The binder covers a surface of mixed character on the phosphatase-like domain of a beta-lactamase hydrolase-like protein from Pseudomonadota. One part is a hydrophobic strand near the target's N-terminus, and the other is a helix with an arginine-bearing loop leading into it. Every structure and every effect on binding described here comes from computation rather than experiment.

The target sequence is: MQNILYLCILITIIPYERRSMQLYWLSDNIGVCDQISPEDVLELSSCGVKSIICNRPDRESGPDQPDADSIGQASKKLGIEFAFHPVESNFQTEQDASEMAKYLCKLPKPIIAYCRSGGRSTALIGLAEQLQFINLQELE

The starting design, a 93-residue minibinder, is: QYEVEIRIDAKIDGKDYEITERLRLDVSRKDLRSAVKAAAEEILRRVRAALPPGSTLEIDGAMVFVYPPGSDEPNQILTLLFDPKGRILSVAQ

This is the structural model for those sequences.
């Protein structure tokens, strides 16, 4: 990694390390974040989040990755709806986007979608909007 | 003029990395997405060129934070849509 650090003056390449949950709102009602823990669900509840969507397949990384079910159980205890819609790669299909759109339309808002870093969830929502399955500004 | 931060999440030889560049784009709003696409393509070209032979690069996803002139707060988040080979197809919201 240190050799890559000198790749370009303006480009930074750093190892991903688990950090505090980072929440990014794409609209008033739809946000994304990186991998959450069951403990983070309490913080999302305190922020008024009503639904969580997991876009990360189980066992994608080592033993420290919380299973989707553990997040779902924490969500249920706090009255937060939970949906498991795993997407395996950075290439999102129209079918993936169509299924995501069903959750985005159906689930109570605000919704937080998560994956490892939030990027995959962001792309999935972006594709759903590009294909006109949703209009982000009109959800709820 | 726009200030953007392009963050690409990738596995390099099986390990997770965050590839980031912050840059200023002197373009109109209508040209912003094409400028972001070109900048992201250049980031990936440079990263791929710097990797040792036989190294793998697998894109996990991307976020692009757009800052209005004179602001430290982004007002828009874009994404990059990729093909199965990790090439950028388009920029989406």
């Amino acid at each position: 990694m240190q050799n890559i650090l000198y790749l370009c003056i303006l480009i930074t390449i750093i190892p991903y390390e688990r950090r505090s949950m980072q929440l990014y709102w794409l609209s008033d009602n739809i946000g994304v974040c990186d991998q959450i823990s069951p403990e983070d669900v309490l913080e999302l509840s305190s922020c008024g989040v009503k639904s969580i969507i997991c876009n990360r397949p189980d066992r994608e990384s080592g033993p420290d990755q919380p299973d989707a079910d553990s997040i779902g159980q924490a969500s249920k205890k706090l009255g937060i709806e939970f949906a498991f819609h795993p997407v395996e790669s950075n290439f999102q299909t129209e079918q993936d986007a169509s299924e995501m759109a069903k959750y985005l339309c159906k689930l109570p808002k605000p919704i937080i979608a998560y994956c490892r870093s939030g990027g995959r969830s962001t792309a999935l929502i972006g594709l759903a909007e590009q294909l006109q399955f949703i209009n982000l500004q009109e959800l709820e | 003029q726009y200030e953007v931060e392009i963050r690409i999440d990738a596995k390099i030889d099986g390990k997770d990395y965050e590839i980031t560049e912050r840059l200023r784009l002197d373009v109109s709003r209508k040209d912003l997405r094409s400028a972001v696409k070109a900048a992201a393509e250049e980031i990936l070209r440079r990263v791929r060129a710097a990797l040792p032979p036989g190294s793998t690069l697998e894109i996990d996803g991307a976020m692009v934070f757009v800052y209005p002139p004179g602001s430290d707060e982004p007002n828009q988040i874009l994404t990059l849509l990729f093909d199965p080979k990790g090439r950028i197809l388009s920029v989406a919201q």

The binder's second strand pairs with the target through backbone hydrogen bonds to target T12, I14 and Y16. Its third, fourth and fifth strands lie across target Y24 and the helix beginning at target G119, while binder D16 and D60 form salt bridges with target R116. This design is the first template, and each variant is made from, and compared with, the template of the moment.

With F65M and L80I together, the predicted interface is far worse than the template's. Binder F65, on the third strand, rests against target Y24, whereas methionine only grazes that ring. Binder position 80 hardly reaches target A123 as either leucine or isoleucine. Loss of the aromatic pairing is the likeliest cause, although the mutations are not tested apart, and neither is kept.

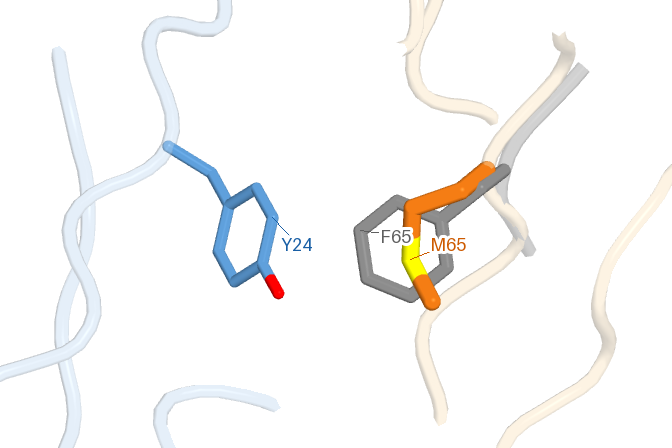
F65M beside target Y24, with the old side chain in gray, the new one in orange and the target residue in blue. These views use one predicted model apiece and draw its polar contacts as dashes; some don't hold up in repeat predictions, and the text doesn't count them.

Once T79G is introduced, the design is predicted to bind more tightly. The threonine, on the fourth strand, presses against target T122 and A123, and glycine gives up most of that contact. In exchange, binder M63 reaches target G118, and binder D60 gains packing against target R116 and a hydrogen bond to target S117. Removing the side chain may let the sheet settle closer to the helix. This variant becomes the template.

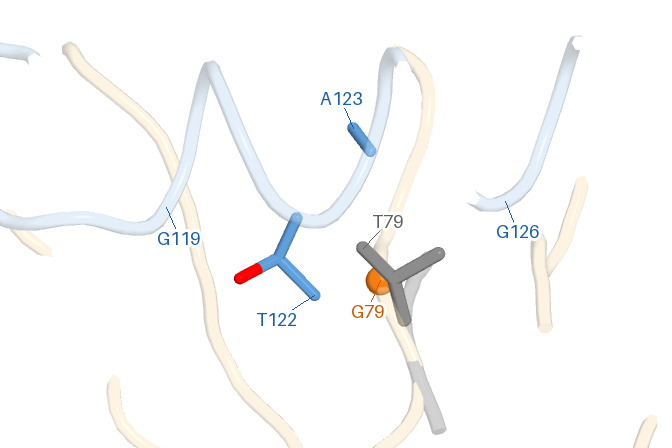
T79G opposite target G119, T122, A123 and G126.

In the E21Q variant, modelled binding is about as strong as in the template. The glutamate, on the second strand, lies against target L10 and I11, and glutamine keeps the I11 contact. These hydrophobic neighbours presumably have little use for the charge. The template stays as it is.

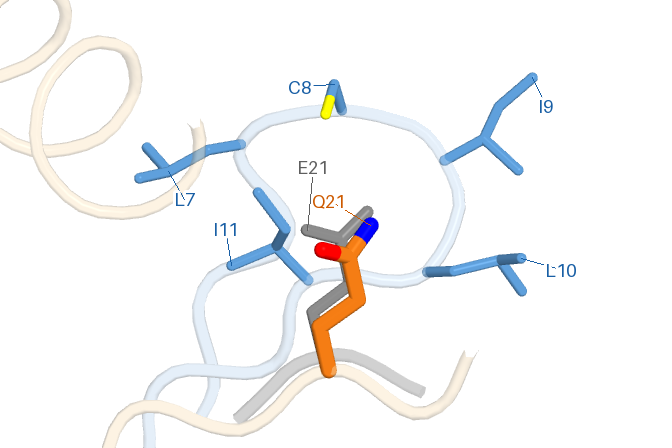
E21Q alongside the target stretch from L7 to I11.

Relative to the template, D9N with M63S is predicted to bind far worse. Asparagine preserves the aspartate's contacts with target S117, but serine is too short to replace the methionine's packing against target Y24, G118 and G119. Binder R7 and D60 also lose their hydrogen bonds to target S117. A gap in the middle of the interface is a plausible cause, though the lost charge may contribute. Both mutations are dropped.

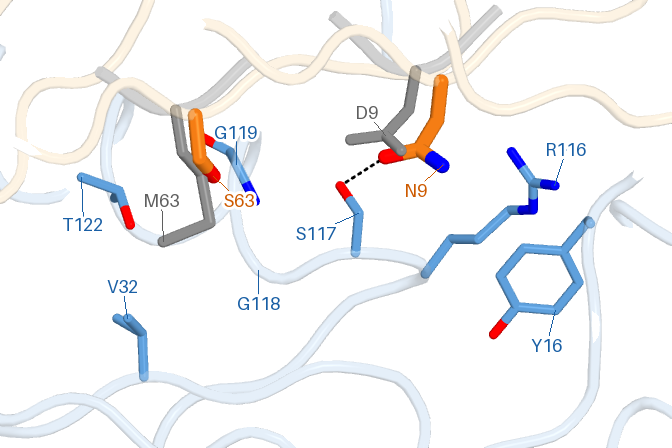
M63S and D9N among target Y16, V32, R116 to G119 and T122.

Carrying E21D and D31G, the binder is expected to hold the target much as before. The shorter acid still meets target I11 but leaves L10, and position 31, in the binder's helix, has no lasting target contact either way. The backbone hydrogen bond from binder V91 to target Q130 disappears without evident cost. Neither mutation is carried forward.

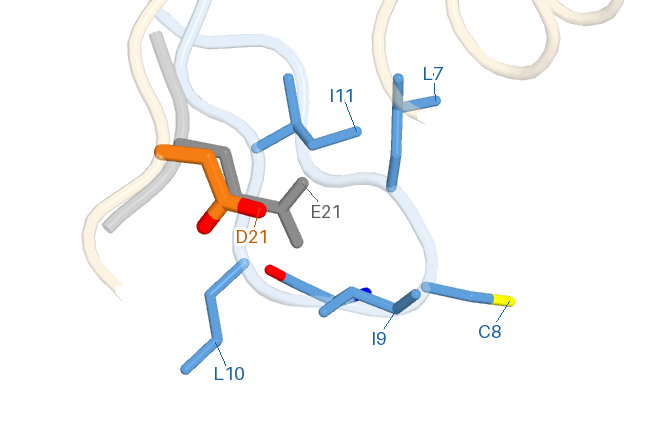
E21D next to target L7, C8, I9, L10 and I11.

For V91D, predicted affinity falls sharply. This fifth-strand position loses its backbone hydrogen bond to target Q130, and neighbouring binder A92 comes away from target G126. The previous variant lost the same hydrogen bond harmlessly, so that alone is a poor explanation. More likely aspartate, a much poorer strand former than valine, unsettles this part of the sheet. The valine stays.

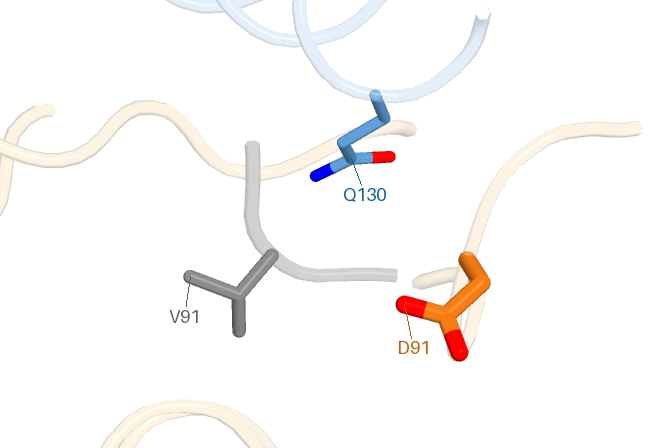
V91D near target Q130, with the old binder laid onto the new pose.

The computed interface for D16E is about equal to the template's. Both acids make the backbone hydrogen bond with target Y16, and both lean against target R116 and form a salt bridge with it. The flexible arginine seems to accommodate the extra methylene, and the template keeps D16.

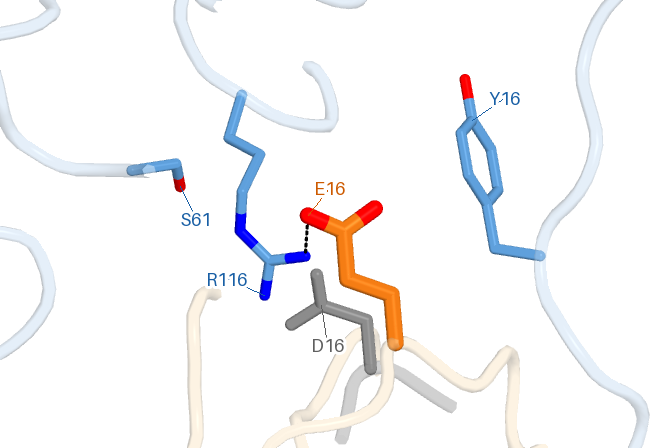
D16E with target Y16, S61 and R116.

Once E18K and L23R are in place, predicted binding is neither tighter nor weaker. Lysine retains the backbone pairing with target I14 and adds contact with target Y16, while the arginine merely brushes target L7. Tolerance of a charge reversal suggests that binder position 18 contributes mainly through its backbone. The template is unchanged.

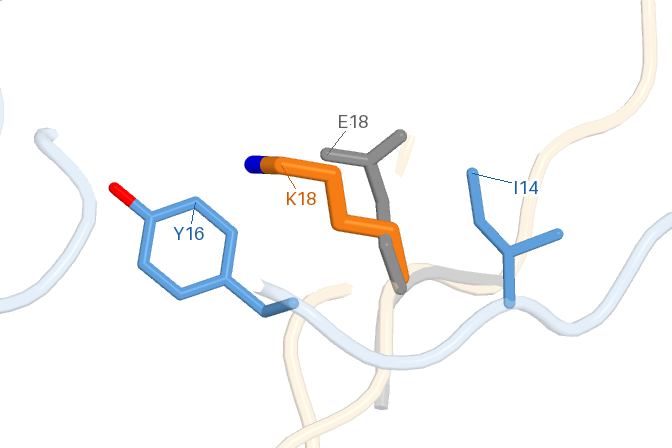
E18K beside target I14 and Y16.

In the R24S variant, the modelled association is as strong as the template's. Although this position is on the binder's second strand, neither arginine nor serine makes a persistent contact with the target, so there is apparently little to lose or gain. R24 remains.

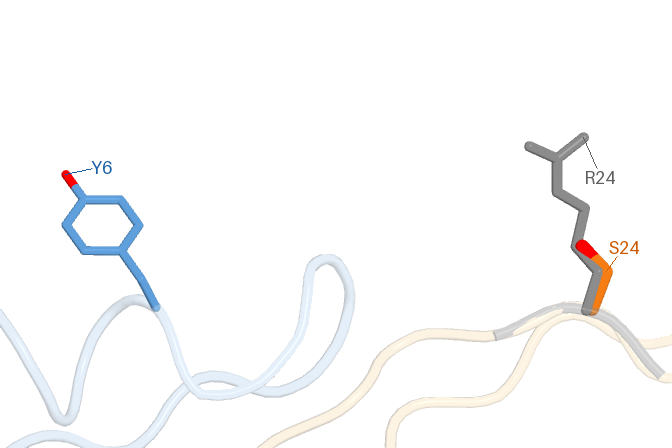
R24S in the neighbourhood of target Y6.

Compared with the template, G61S with Q93N is predicted to bind better. On the third strand, glycine only skims target S89 and G119, whereas serine fits against target G119 and R120 at the start of the helix. At the binder's C-terminus, asparagine makes glancing contacts over a wider patch than glutamine, adding target L26, T122, I125 and L136. Binder S90 also gains a hydrogen bond to target Q130, while binder D9 and D60 give up some packing. Either mutation could be responsible, and both join T79G in the new template.

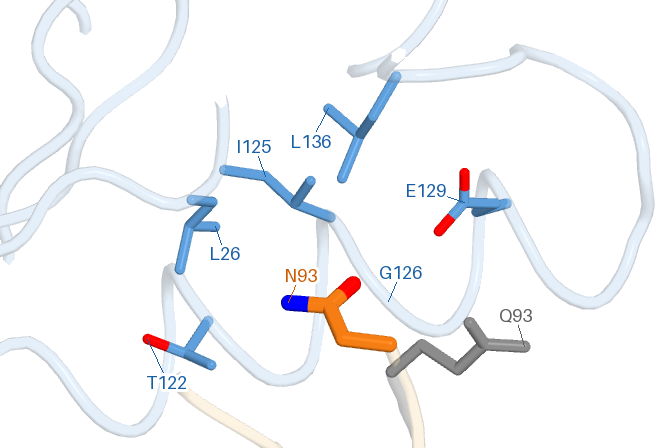
Q93N among target L26, T122, I125, G126, E129 and L136.

With D60E, the binder is expected to hold the target as before. The longer acid keeps the salt bridge to target R116, adds one to target R120 and touches target S89. It also approaches the target's own E60, and binder R7 loses its hydrogen bond to the backbone of target S117. These gains and penalties may cancel, and the aspartate is retained.

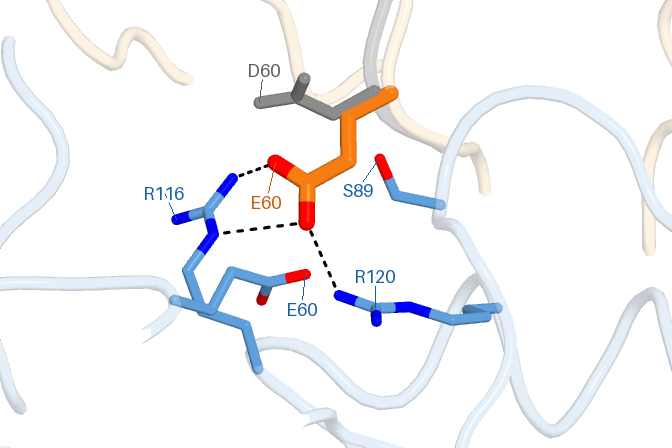
Binder D60E with target E60, S89, R116 and R120.

For T20S with E42D, predicted affinity stays level. Binder position 20 pairs with target T12 through the backbone, which serine does just as threonine does. Position 42, in the binder's helix, has no stable contact as either acid. A new hydrogen bond from binder R7 to target Y24 brings no clear benefit, and the pair is set aside.

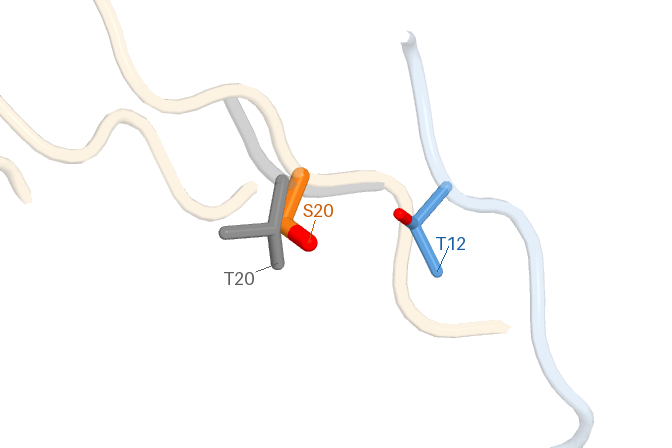
T20S across from target T12.

The predicted interface for Y17M is on a par with the template's. Methionine covers the same target residues as tyrosine, I13, I14 and P15, so an aromatic ring appears unnecessary here. Binder K15 picks up contact with target P15, while binder R7 loses its bond to target S117. The template keeps Y17.

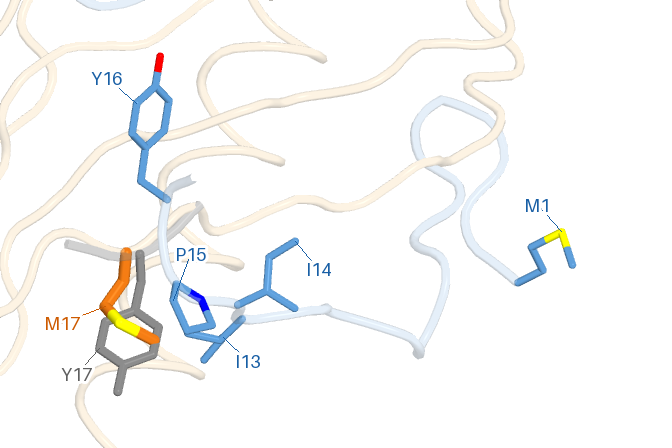
Y17M with target M1 and I13 to Y16.

Once D9E and L78G are introduced, the design is predicted to bind more weakly. The glutamate looks well placed, keeping the hydrogen bond to target S117 and adding a salt bridge to target R116. Binder position 78 scarcely meets target T122 before or after, but binder R7 and S90 lose their hydrogen bonds to target S117 and Q130, respectively. Glycine may loosen the fourth strand, or the longer acid may shift the pose. Neither mutation is kept.

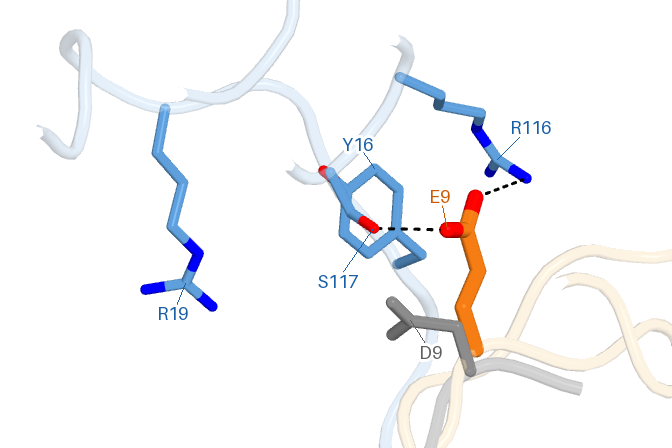
D9E among target Y16, R19, R116 and S117.

In the variant combining T20S and E21Q, computed binding matches the template's. Serine again preserves the pairing with target T12. Glutamine keeps target L10 and I11, reaches target C8 and forms a hydrogen bond to the L10 backbone. The added contacts bring no apparent advantage, and the template stands.

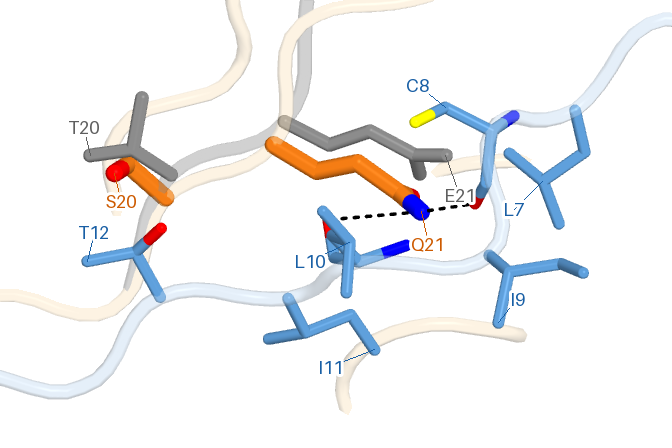
E21Q and T20S along target L7 to T12.

Relative to the template, Y17E with D60E is predicted to bind about the same. Binder E17 holds on to target I13 but gives up I14 and P15, and binder I12 now meets target I13, perhaps compensating. Binder E60 again bridges target R116 and R120 while sitting close to target E60. Neither mutation is adopted.

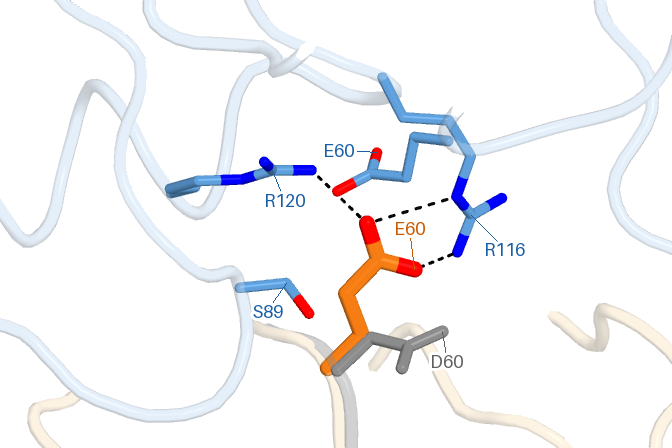
Binder D60E amid target R116, R120, S89 and E60.

With F82K, the binder is expected to hold the target far more loosely. The fourth-strand phenylalanine only brushes target N90 and F91, whereas lysine lies against target N90 and hydrogen-bonds to the backbone of target S89 and N90. Binder N93 gains a bond to target E129, but binder S90 and V91 both lose theirs to target Q130. The lysine may pull the sheet out of position, or the phenylalanine may support the binder's own fold. F82 stays.

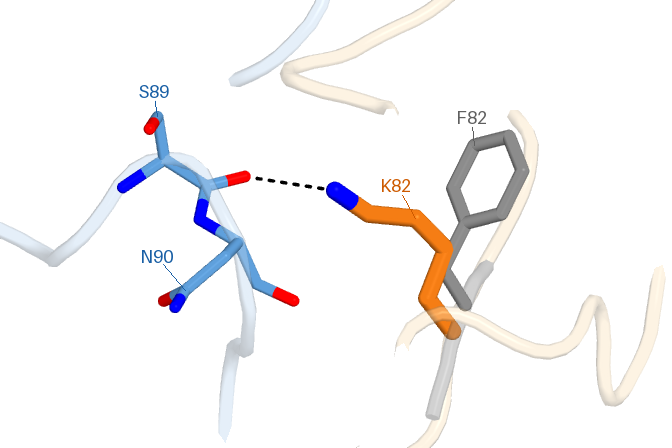
F82K beside target S89 and N90.

The best design overall carries G61S, T79G and Q93N. It is predicted to bind better than the starting design, with a confidently modelled interface.

Its sequence is: QYEVEIRIDAKIDGKDYEITERLRLDVSRKDLRSAVKAAAEEILRRVRAALPPGSTLEIDSAMVFVYPPGSDEPNQILGLLFDPKGRILSVAN

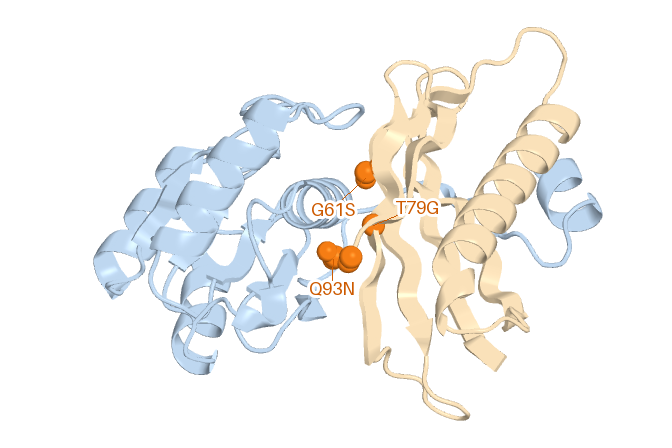
The final complex, with the target in pale blue, the binder in pale orange and the side chains that differ from the start as orange spheres.

The predictions favor a binder that pairs one strand with the target's N-terminal strand and lays its sheet closely over the target helix. Binder positions 16, 18 and 20 supply the backbone pairing and accept the substitutions tried, as do positions 17 and 21. Binder I19, I43 and V47 cover target I11 and I13 with aliphatic side chains, though they are untested. Near target R116, either acid serves at binder position 60, and an extra salt bridge brings no clear gain.

The face over the helix appears more demanding. The predictions favor glycine at binder position 79, opposite target T122 and A123, and serine at 61 together with asparagine at 93. They also favor keeping bulky hydrophobic side chains, binder M63 and F65, against target Y24, although that evidence comes from paired mutations. The changes to avoid are thinning that packing, putting charges in place of binder F82 or V91, and possibly cutting binder L78 back to glycine. These last three side chains make little contact with the target, but they may hold the sheet in the shape that fits along the helix to target Q130.